# Reading the interface of a minibinder, replacement by replacement

The target is a bacterial DUF4136 domain-containing protein.

Target sequence: MADDFACTLLTAEETQAVQGEPFKSAKPSQKITGDLMVSQCYFELPTTVNSIVLTVTRKGEGGRDPSQSWRDIFHREESGRKKEEKEEKEPLKIEGIGDEAFWTGTRVGGALYVLKGNSYIRISVGGAGDQTQKIEKSKALAESVLKRL

Starting binder sequence: SREELRRLLRRVERILGGMQYMEANFDAELQFMRAFPSSYTRAVVRALERAMRELDEAQEAFYRLYFAVKRELQ

Folding the sequences together gives this model.
Amino acid sequence: MADDFACTLLTAEETQAVQGEPFKSAKPSQKITGDLMVSQCYFELPTTVNSIVLTVTRKGEGGRDPSQSWRDIFHREESGRKKEEKEEKEPLKIEGIGDEAFWTGTRVGGALYVLKGNSYIRISVGGAGDQTQKIEKSKALAESVLKRL
Amino acid sequence: SREELRRLLRRVERILGGMQYMEANFDAELQFMRAFPSSYTRAVVRALERAMRELDEAQEAFYRLYFAVKRELQ
Repeated sequence: MADDFACTLLTAEETQAVQGEPFKSAKPSQKITGDLMVSQCYFELPTTVNSIVLTVTRKGEGGRDPSQSWRDIFHREESGRKKEEKEEKEPLKIEGIGDEAFWTGTRVGGALYVLKGNSYIRISVGGAGDQTQKIEKSKALAESVLKRL
Repeated sequence: SREELRRLLRRVERILGGMQYMEANFDAELQFMRAFPSSYTRAVVRALERAMRELDEAQEAFYRLYFAVKRELQ
């Protein structure tokens, strides 16, 4: 059956505190990809555009350390691709949460990535709001997630 | 009609939620491809990176539609 681990890491009260509504459903999915175990939860809110996606990356059986994957994502030197890409800002380092954290912005939103021990998480919040608001909401949710991770 | 606009709004909300979920899935795929560089050429990784940027552009377009419909319903 589908792994619901990521869905156990936030409560409806916590989504209400951050997004103004408790989630009405939590839909799990899991991807075991080689040496990594990726658990994901879609927390659907009544106002669906404001929903939250949480992704947790843990070490799979006999697999690669997720902190190595973290280093490959956030500590690899950038090289050579500037001419065909639309501008994409480097991830913004976020202080004060987990062992290390970065915000990756997109045109309409973004996601917060947080490393803690031998796991990392990705949180995105939907809806309106500027980057500052979304970073603050994501940090609050991440603090709740990390207590249970 | 207003009822038709409300139906469209709900559909666009579901589309945006689905796109947010899809974005998370593609991010997980990129994480995996980067962790196993001997299994994936640089060209394949770049193609997925481009696809994710296109998804981002589509999300922006659907947010524009979402806000346009909301404005009409005010």

All structures and outcomes here are predicted by computation, not measured in an experiment.

## Trial 1

Q: Binder Glu23 grazes target Thr106 and Arg122, and binder Glu29 forms a salt bridge with target Lys31. What do the binder replacements p.Glu23Gly and p.Glu29Asp do?

A: The calculation disfavors them, and the starting design stays. Asp29 keeps the bridge, while Gly23 makes no lasting contact. Glycine's flexibility may destabilize the first helix.

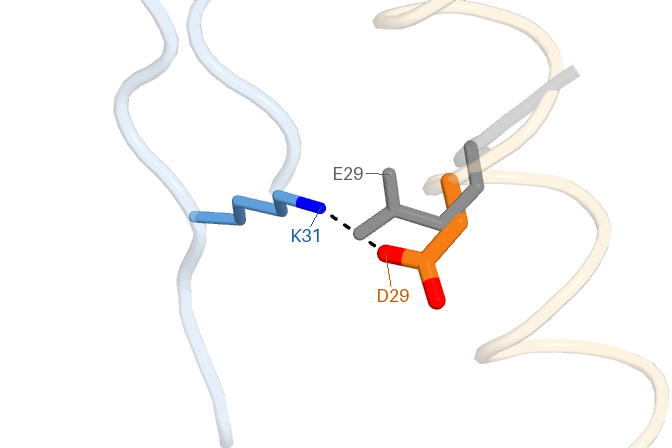
Replacement p.Glu29Asp beside target Lys31, with the old side chain gray, the new one orange and the target blue. Dashes in these pictures mark polar contacts in a single prediction; only those that persist from model to model count as bonds in the text.

## Trial 2

Q: Binder Gln20 hydrogen-bonds to target Ser51 and Ser124, Ala35's backbone to target Arg64, and loop residue Phe36 rests against target Asp35. What follows from p.Gln20Asn, p.Ala35Ile and p.Phe36Tyr?

A: The predicted effect is strongly positive, making this the best design so far. Asn20 keeps the bonds with a shorter side chain, Ile35 lies against target Arg64, Ser69 and Ile73, and Tyr36 hydrogen-bonds to target Asp35. Lower flexibility, broader packing and the added bond could each contribute.

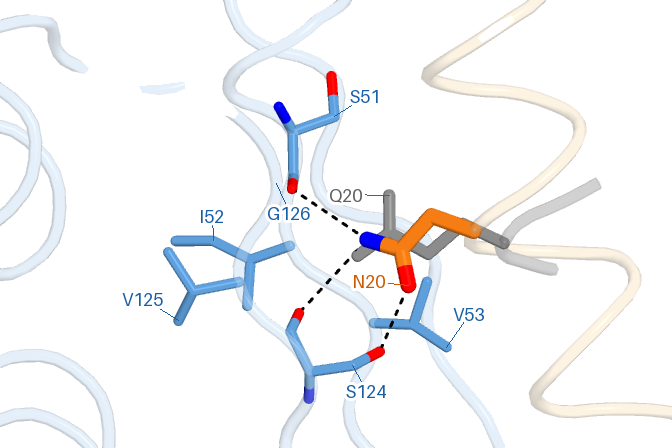
Replacement p.Gln20Asn with target Ser51, Val53 and Ser124.

## Trial 3

Q: Binder Arg14 touches target Thr48 and bonds to it through its backbone; Ile35 meets target Arg64, Ser69 and Ile73. How do p.Arg14Lys and p.Ile35Ala fare?

A: The prediction is essentially unchanged, and neither is kept. Lys14 retains the bond, and Ala35 regains one to target Arg64. This suggests isoleucine alone does not explain the previous gain.

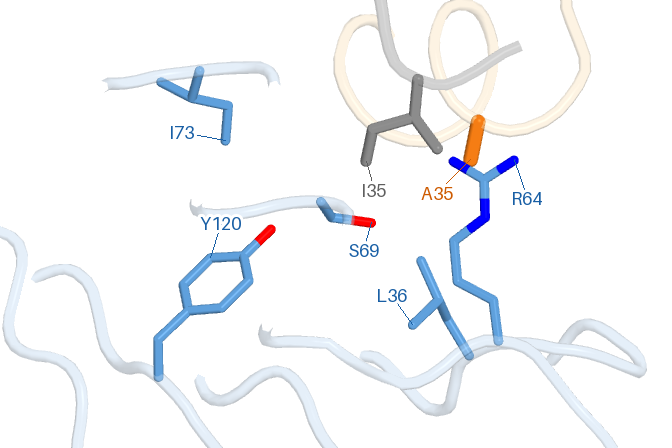
Replacement p.Ile35Ala with target Arg64, Ser69 and Ile73.

## Trial 4

Q: Binder Gly17 skims target Tyr42, Thr48 and Val49. In the second helix, Glu57 pairs with target Arg107 and Gln59 touches target Val108. What about p.Gly17Asn, p.Glu57Asn and p.Gln59Asn?

A: They are strongly disfavored by the calculation and dropped. Asn17 hydrogen-bonds to target Tyr42, but both second-helix contacts disappear, as does binder Asn20's bond to the target Ser124 backbone. A side chain at position 17 may wedge the surfaces apart.

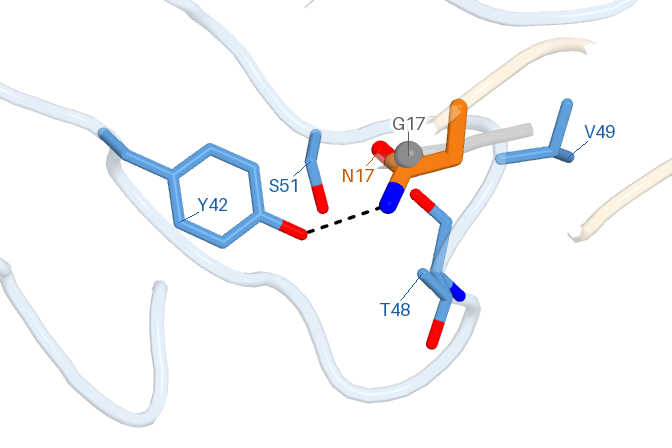
Replacement p.Gly17Asn with target Tyr42, Thr48 and Val49.

## Trial 5

Q: Binder Leu16 leans on target Val49, Glu23 grazes target Thr106 and Arg122, and Glu57 bridges to target Arg107. What comes of p.Leu16Ala, p.Glu23Gln and p.Glu57Tyr?

A: A large negative predicted effect rules them out. Ala16 scarcely reaches target Val49, Gln23 stays peripheral, and Tyr57 finds no stable partner. Losing both nonpolar contact and a charge pair plausibly explains the cost.

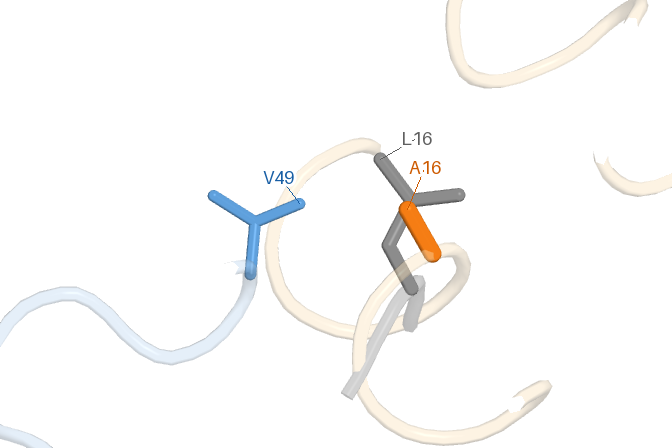
Replacement p.Leu16Ala with target Val49.

## Trial 6

Q: Binder Glu29 now only brushes target Lys31, Arg46 has no regular partner, and Tyr66 touches target Val49. What happens with p.Glu29His, p.Arg46Glu and p.Tyr66Phe?

A: The calculation is about indifferent, so none is adopted. His29 hydrogen-bonds to target Gln30, Glu46 remains free, and Phe66 contacts target Val49 and Ala128. The hydroxyl at binder position 66 seems dispensable.

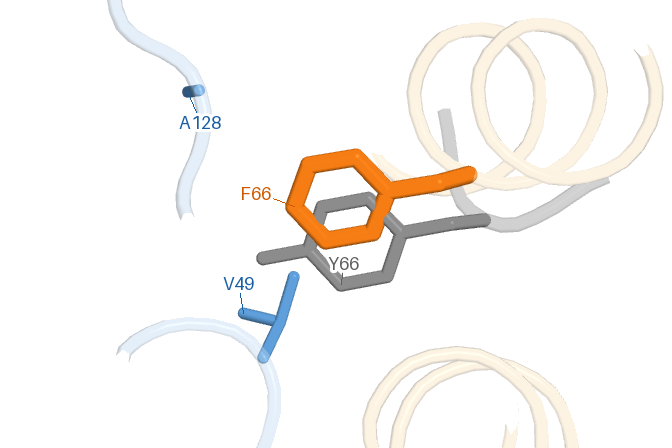
Replacement p.Tyr66Phe with target Val49 and Ala128.

## Trial 7

Q: Binder Tyr63 nestles against target Val49, Val108 and Gly127, bonding to that glycine's backbone; binder Glu23 and Glu29 make only glancing contacts. How do p.Glu23Met, p.Glu29Gln and p.Tyr63Asn fare?

A: The calculation strongly disfavors the set, which is discarded. Met23 and Gln29 remain marginal, Asn63 loses touch with the target, and the binder shifts position. The aromatic ring probably anchors the second helix on this nonpolar patch.

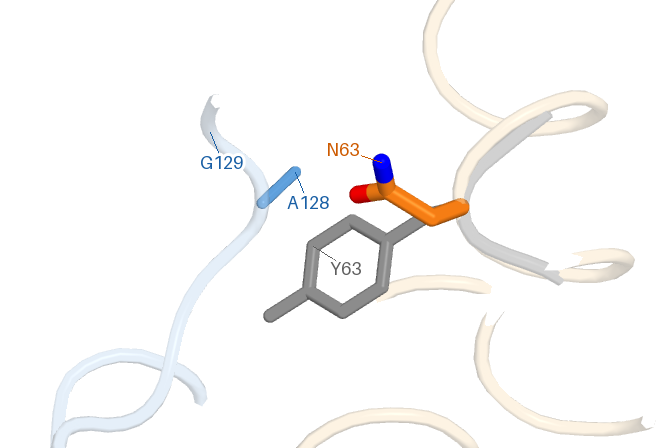
Replacement p.Tyr63Asn near target Ala128 and Gly129, with the old binder overlaid on the new pose.

## Trial 8

Q: Binder Asp27 and Gln31 both hydrogen-bond to target Tyr113; the former also bridges to target Arg122, and the latter touches target Ile73. What do p.Asp27Pro and p.Gln31Leu bring?

A: Their predicted effect is negative, and both are dropped. Pro27 hardly reaches the old partners, while Leu31 meets target Ser69 and Ile73 without hydrogen bonding. Lost polar contacts are a likely cause, and proline may also distort the helix.

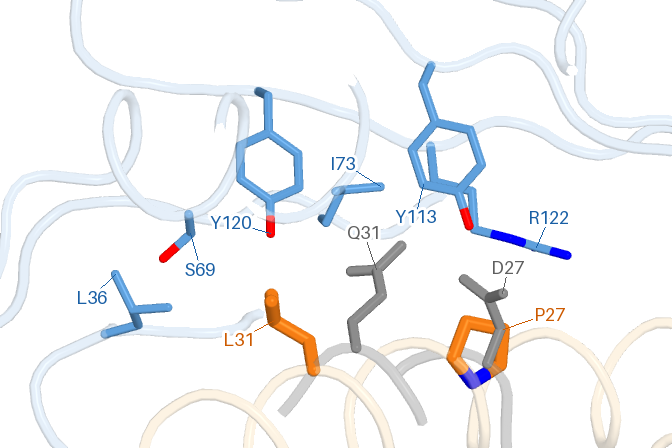
Replacements p.Gln31Leu and p.Asp27Pro with target Ile73, Tyr113 and Arg122.

## Trial 9

Q: Binder Glu13 shares a backbone-to-backbone hydrogen bond with target Val49, and Phe32 covers target Thr33 and Val38. What about p.Glu13Phe and p.Phe32Ile?

A: The pair is disfavored by the calculation and left behind. Phe13 touches target Thr47 and Val49 without that bond, and Ile32 trades target Val38 for Leu36. Other hydrogen bonds along the first helix vanish too, suggesting a poorer fit.

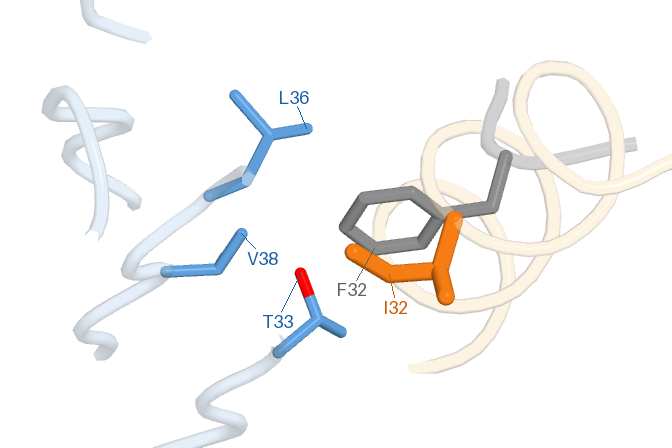
Replacement p.Phe32Ile with target Thr33, Leu36 and Val38.

## Trial 10

Q: Binder Gln31 touches target Ile73 and bonds to target Tyr113, while Arg34 skims target Arg76. What follows from p.Gln31Asp and p.Arg34Lys?

A: The calculation favors them, and both enter the best design so far. Asp31 keeps those contacts and also rests against target Tyr113; Lys34 lies along target Arg76. Aspartate may fit more snugly while accepting the tyrosine's hydrogen bond, and lysine may sit more easily beside arginine.

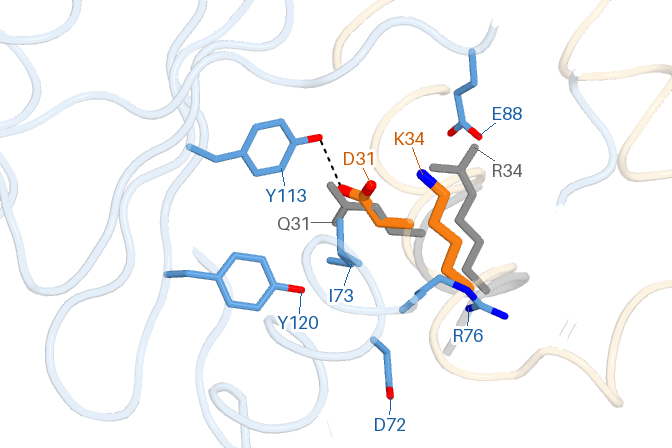
Replacements p.Gln31Asp and p.Arg34Lys with target Ile73, Arg76 and Tyr113.

## Trial 11

Q: Binder Leu16 contacts target Val49, Tyr21 contacts target Tyr42, and Arg42 forms a salt bridge with target Glu84. How do p.Leu16Asp, p.Tyr21Phe and p.Arg42Gln fare?

A: The predicted effect is strongly negative, so none stays. Asp16 and Phe21 keep the same neighbors, but Gln42 loses the bridge. That loss and the cost of placing a charge against valine are plausible causes.

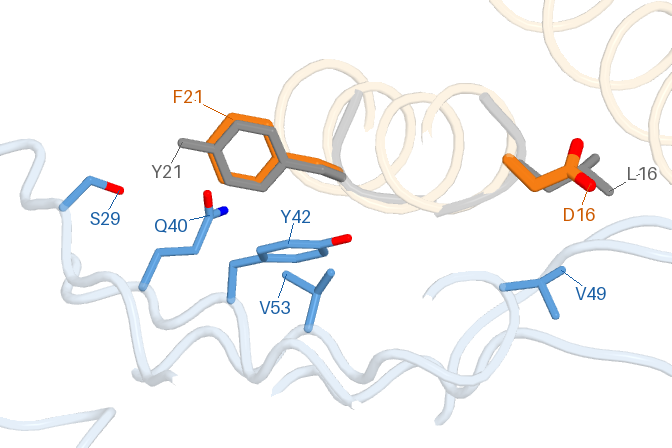
Replacements p.Tyr21Phe and p.Leu16Asp with target Tyr42 and Val49.

## Trial 12

Q: With binder Leu16 against target Val49 and Lys34 against target Arg76, what do p.Leu16Ala and p.Lys34Arg do?

A: They are disfavored by the calculation and set aside. Ala16 still touches target Val49, while Arg34 brings its positive charge near target Arg76. Less buried nonpolar surface, repulsion or both may be responsible.

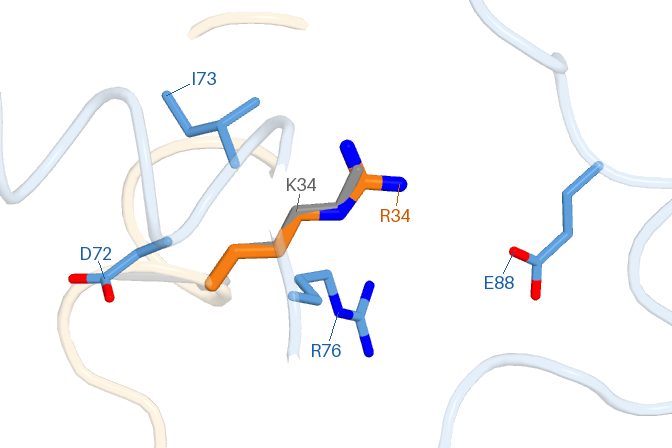
Replacement p.Lys34Arg with target Ile73 and Arg76.

## Trial 13

Q: Binder Glu23 grazes target Thr106 and Arg122, loop residue Pro37 brushes target Arg81, and Glu57 rests on target Arg107. What comes of p.Glu23Asp, p.Pro37Tyr and p.Glu57Ala?

A: The calculation strongly disfavors them, and they are dropped. Tyr37 reaches target Arg76 and Arg81, but Asp23 stays marginal and Ala57 disengages. The new contacts may not repay losing the glutamate's reach and proline's rigidity.

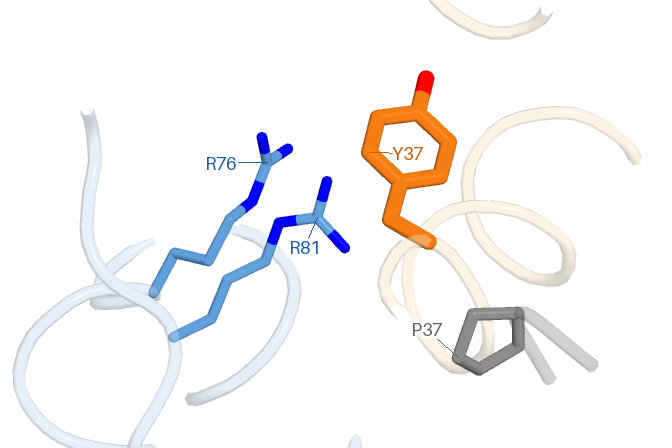
Replacement p.Pro37Tyr with target Arg76 and Arg81.

## Trial 14

Q: Binder Glu13's backbone bonds to target Thr48 and Val49, Asp31 bonds to target Tyr113, and Lys34 touches target Arg76. What about p.Glu13Gln, p.Asp31Gln and p.Lys34Arg?

A: A negative predicted effect leaves the best design so far standing. Gln13 loses the bond to target Val49, Gln31 bonds to target Tyr120 instead, and Arg34 again faces a like charge. Undoing trial 10 probably contributes, though Gln13 may too.

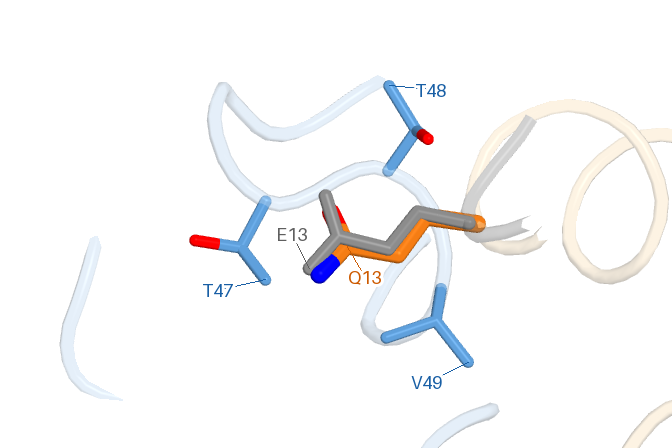
Replacement p.Glu13Gln with target Thr47, Thr48 and Val49.

## Trial 15

Q: Binder Lys34 lies along target Arg76, and Glu57 along target Arg107. What happens with p.Lys34Arg and p.Glu57Asp?

A: The predicted effect is roughly neutral, and neither is kept. Arg34 touches target Ile73 while close to target Arg76, and Asp57 forms a salt bridge with target Arg107. Either arginine costs little here, or the bridge offsets it.

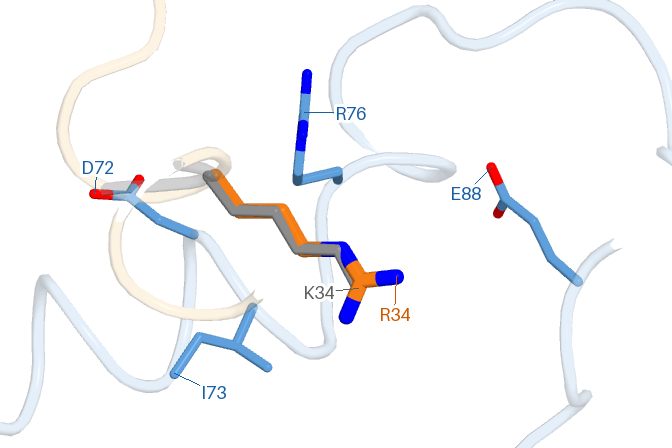
Replacement p.Lys34Arg with target Asp72, Ile73 and Arg76.

## Trial 16

Q: Binder Glu13 bonds to target Thr48 and Val49, Gly17 skims that same patch, and Tyr21 meets target Tyr42. How do p.Glu13Val, p.Gly17Leu and p.Tyr21Val fare?

A: The calculation disfavors them, so they are discarded. Val13 touches target Thr48 but loses both bonds, Leu17 presses against target Tyr42 and Thr48, and Val21 makes only faint contact. As in trial 4, bulk at position 17 may disturb neighboring hydrogen bonds.

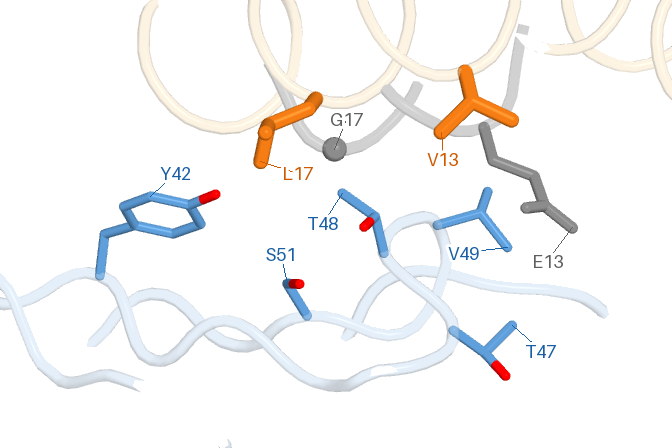
Replacements p.Glu13Val and p.Gly17Leu with target Tyr42, Thr48 and Val49.

## The resulting design

The best design overall carries p.Gln20Asn, p.Ala35Ile and p.Phe36Tyr from trial 2, plus p.Gln31Asp and p.Arg34Lys from trial 10. The calculation strongly favors it over the start and models its interface with confidence.

Final binder sequence: SREELRRLLRRVERILGGMNYMEANFDAELDFMKIYPSSYTRAVVRALERAMRELDEAQEAFYRLYFAVKRELQ

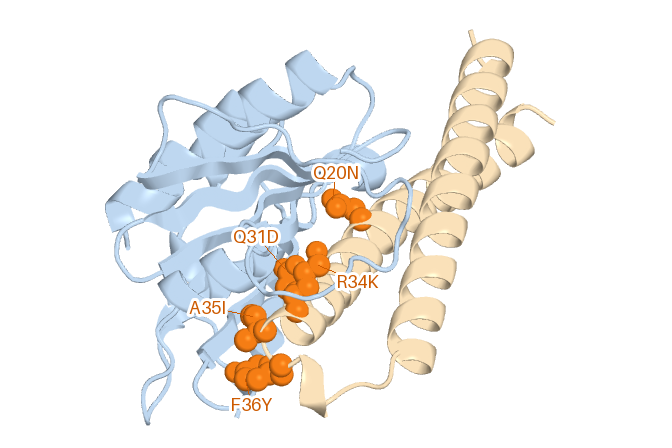
The final complex, with the target pale blue, the binder pale orange and side chains that differ from the start as orange spheres.

## What this target wants

Because the replacements come in groups, preferences at single positions are inferences.

Along the binder's first helix, the predictions favor nonpolar Leu16 against target Val49, with Glu13's backbone bonded nearby and tiny Gly17 leaving room. They favor short polar side chains in the middle: Asn20 for target Ser51 and Ser124, Asp27 for target Arg122, and Asp31 for target Tyr113. Aromatic rings at binder positions 21 and 32 cover target Tyr42 and Val38, respectively. Binder Lys34, Ile35 and Tyr36 belong to the favored combinations, though none is shown to be essential.

On the second helix, the predictions favor binder Tyr63 against target Val49, Val108 and Gly127, an acid at position 57 beside target Arg107, and possibly Arg42 opposite target Glu84. Either tyrosine or phenylalanine appears acceptable at binder position 66.

The predictions disfavor combinations that shrink or charge binder Leu16, enlarge Gly17, remove the rings at 21, 32 or 63, strip the acid from 57, or introduce glycine at 23 or proline at 27.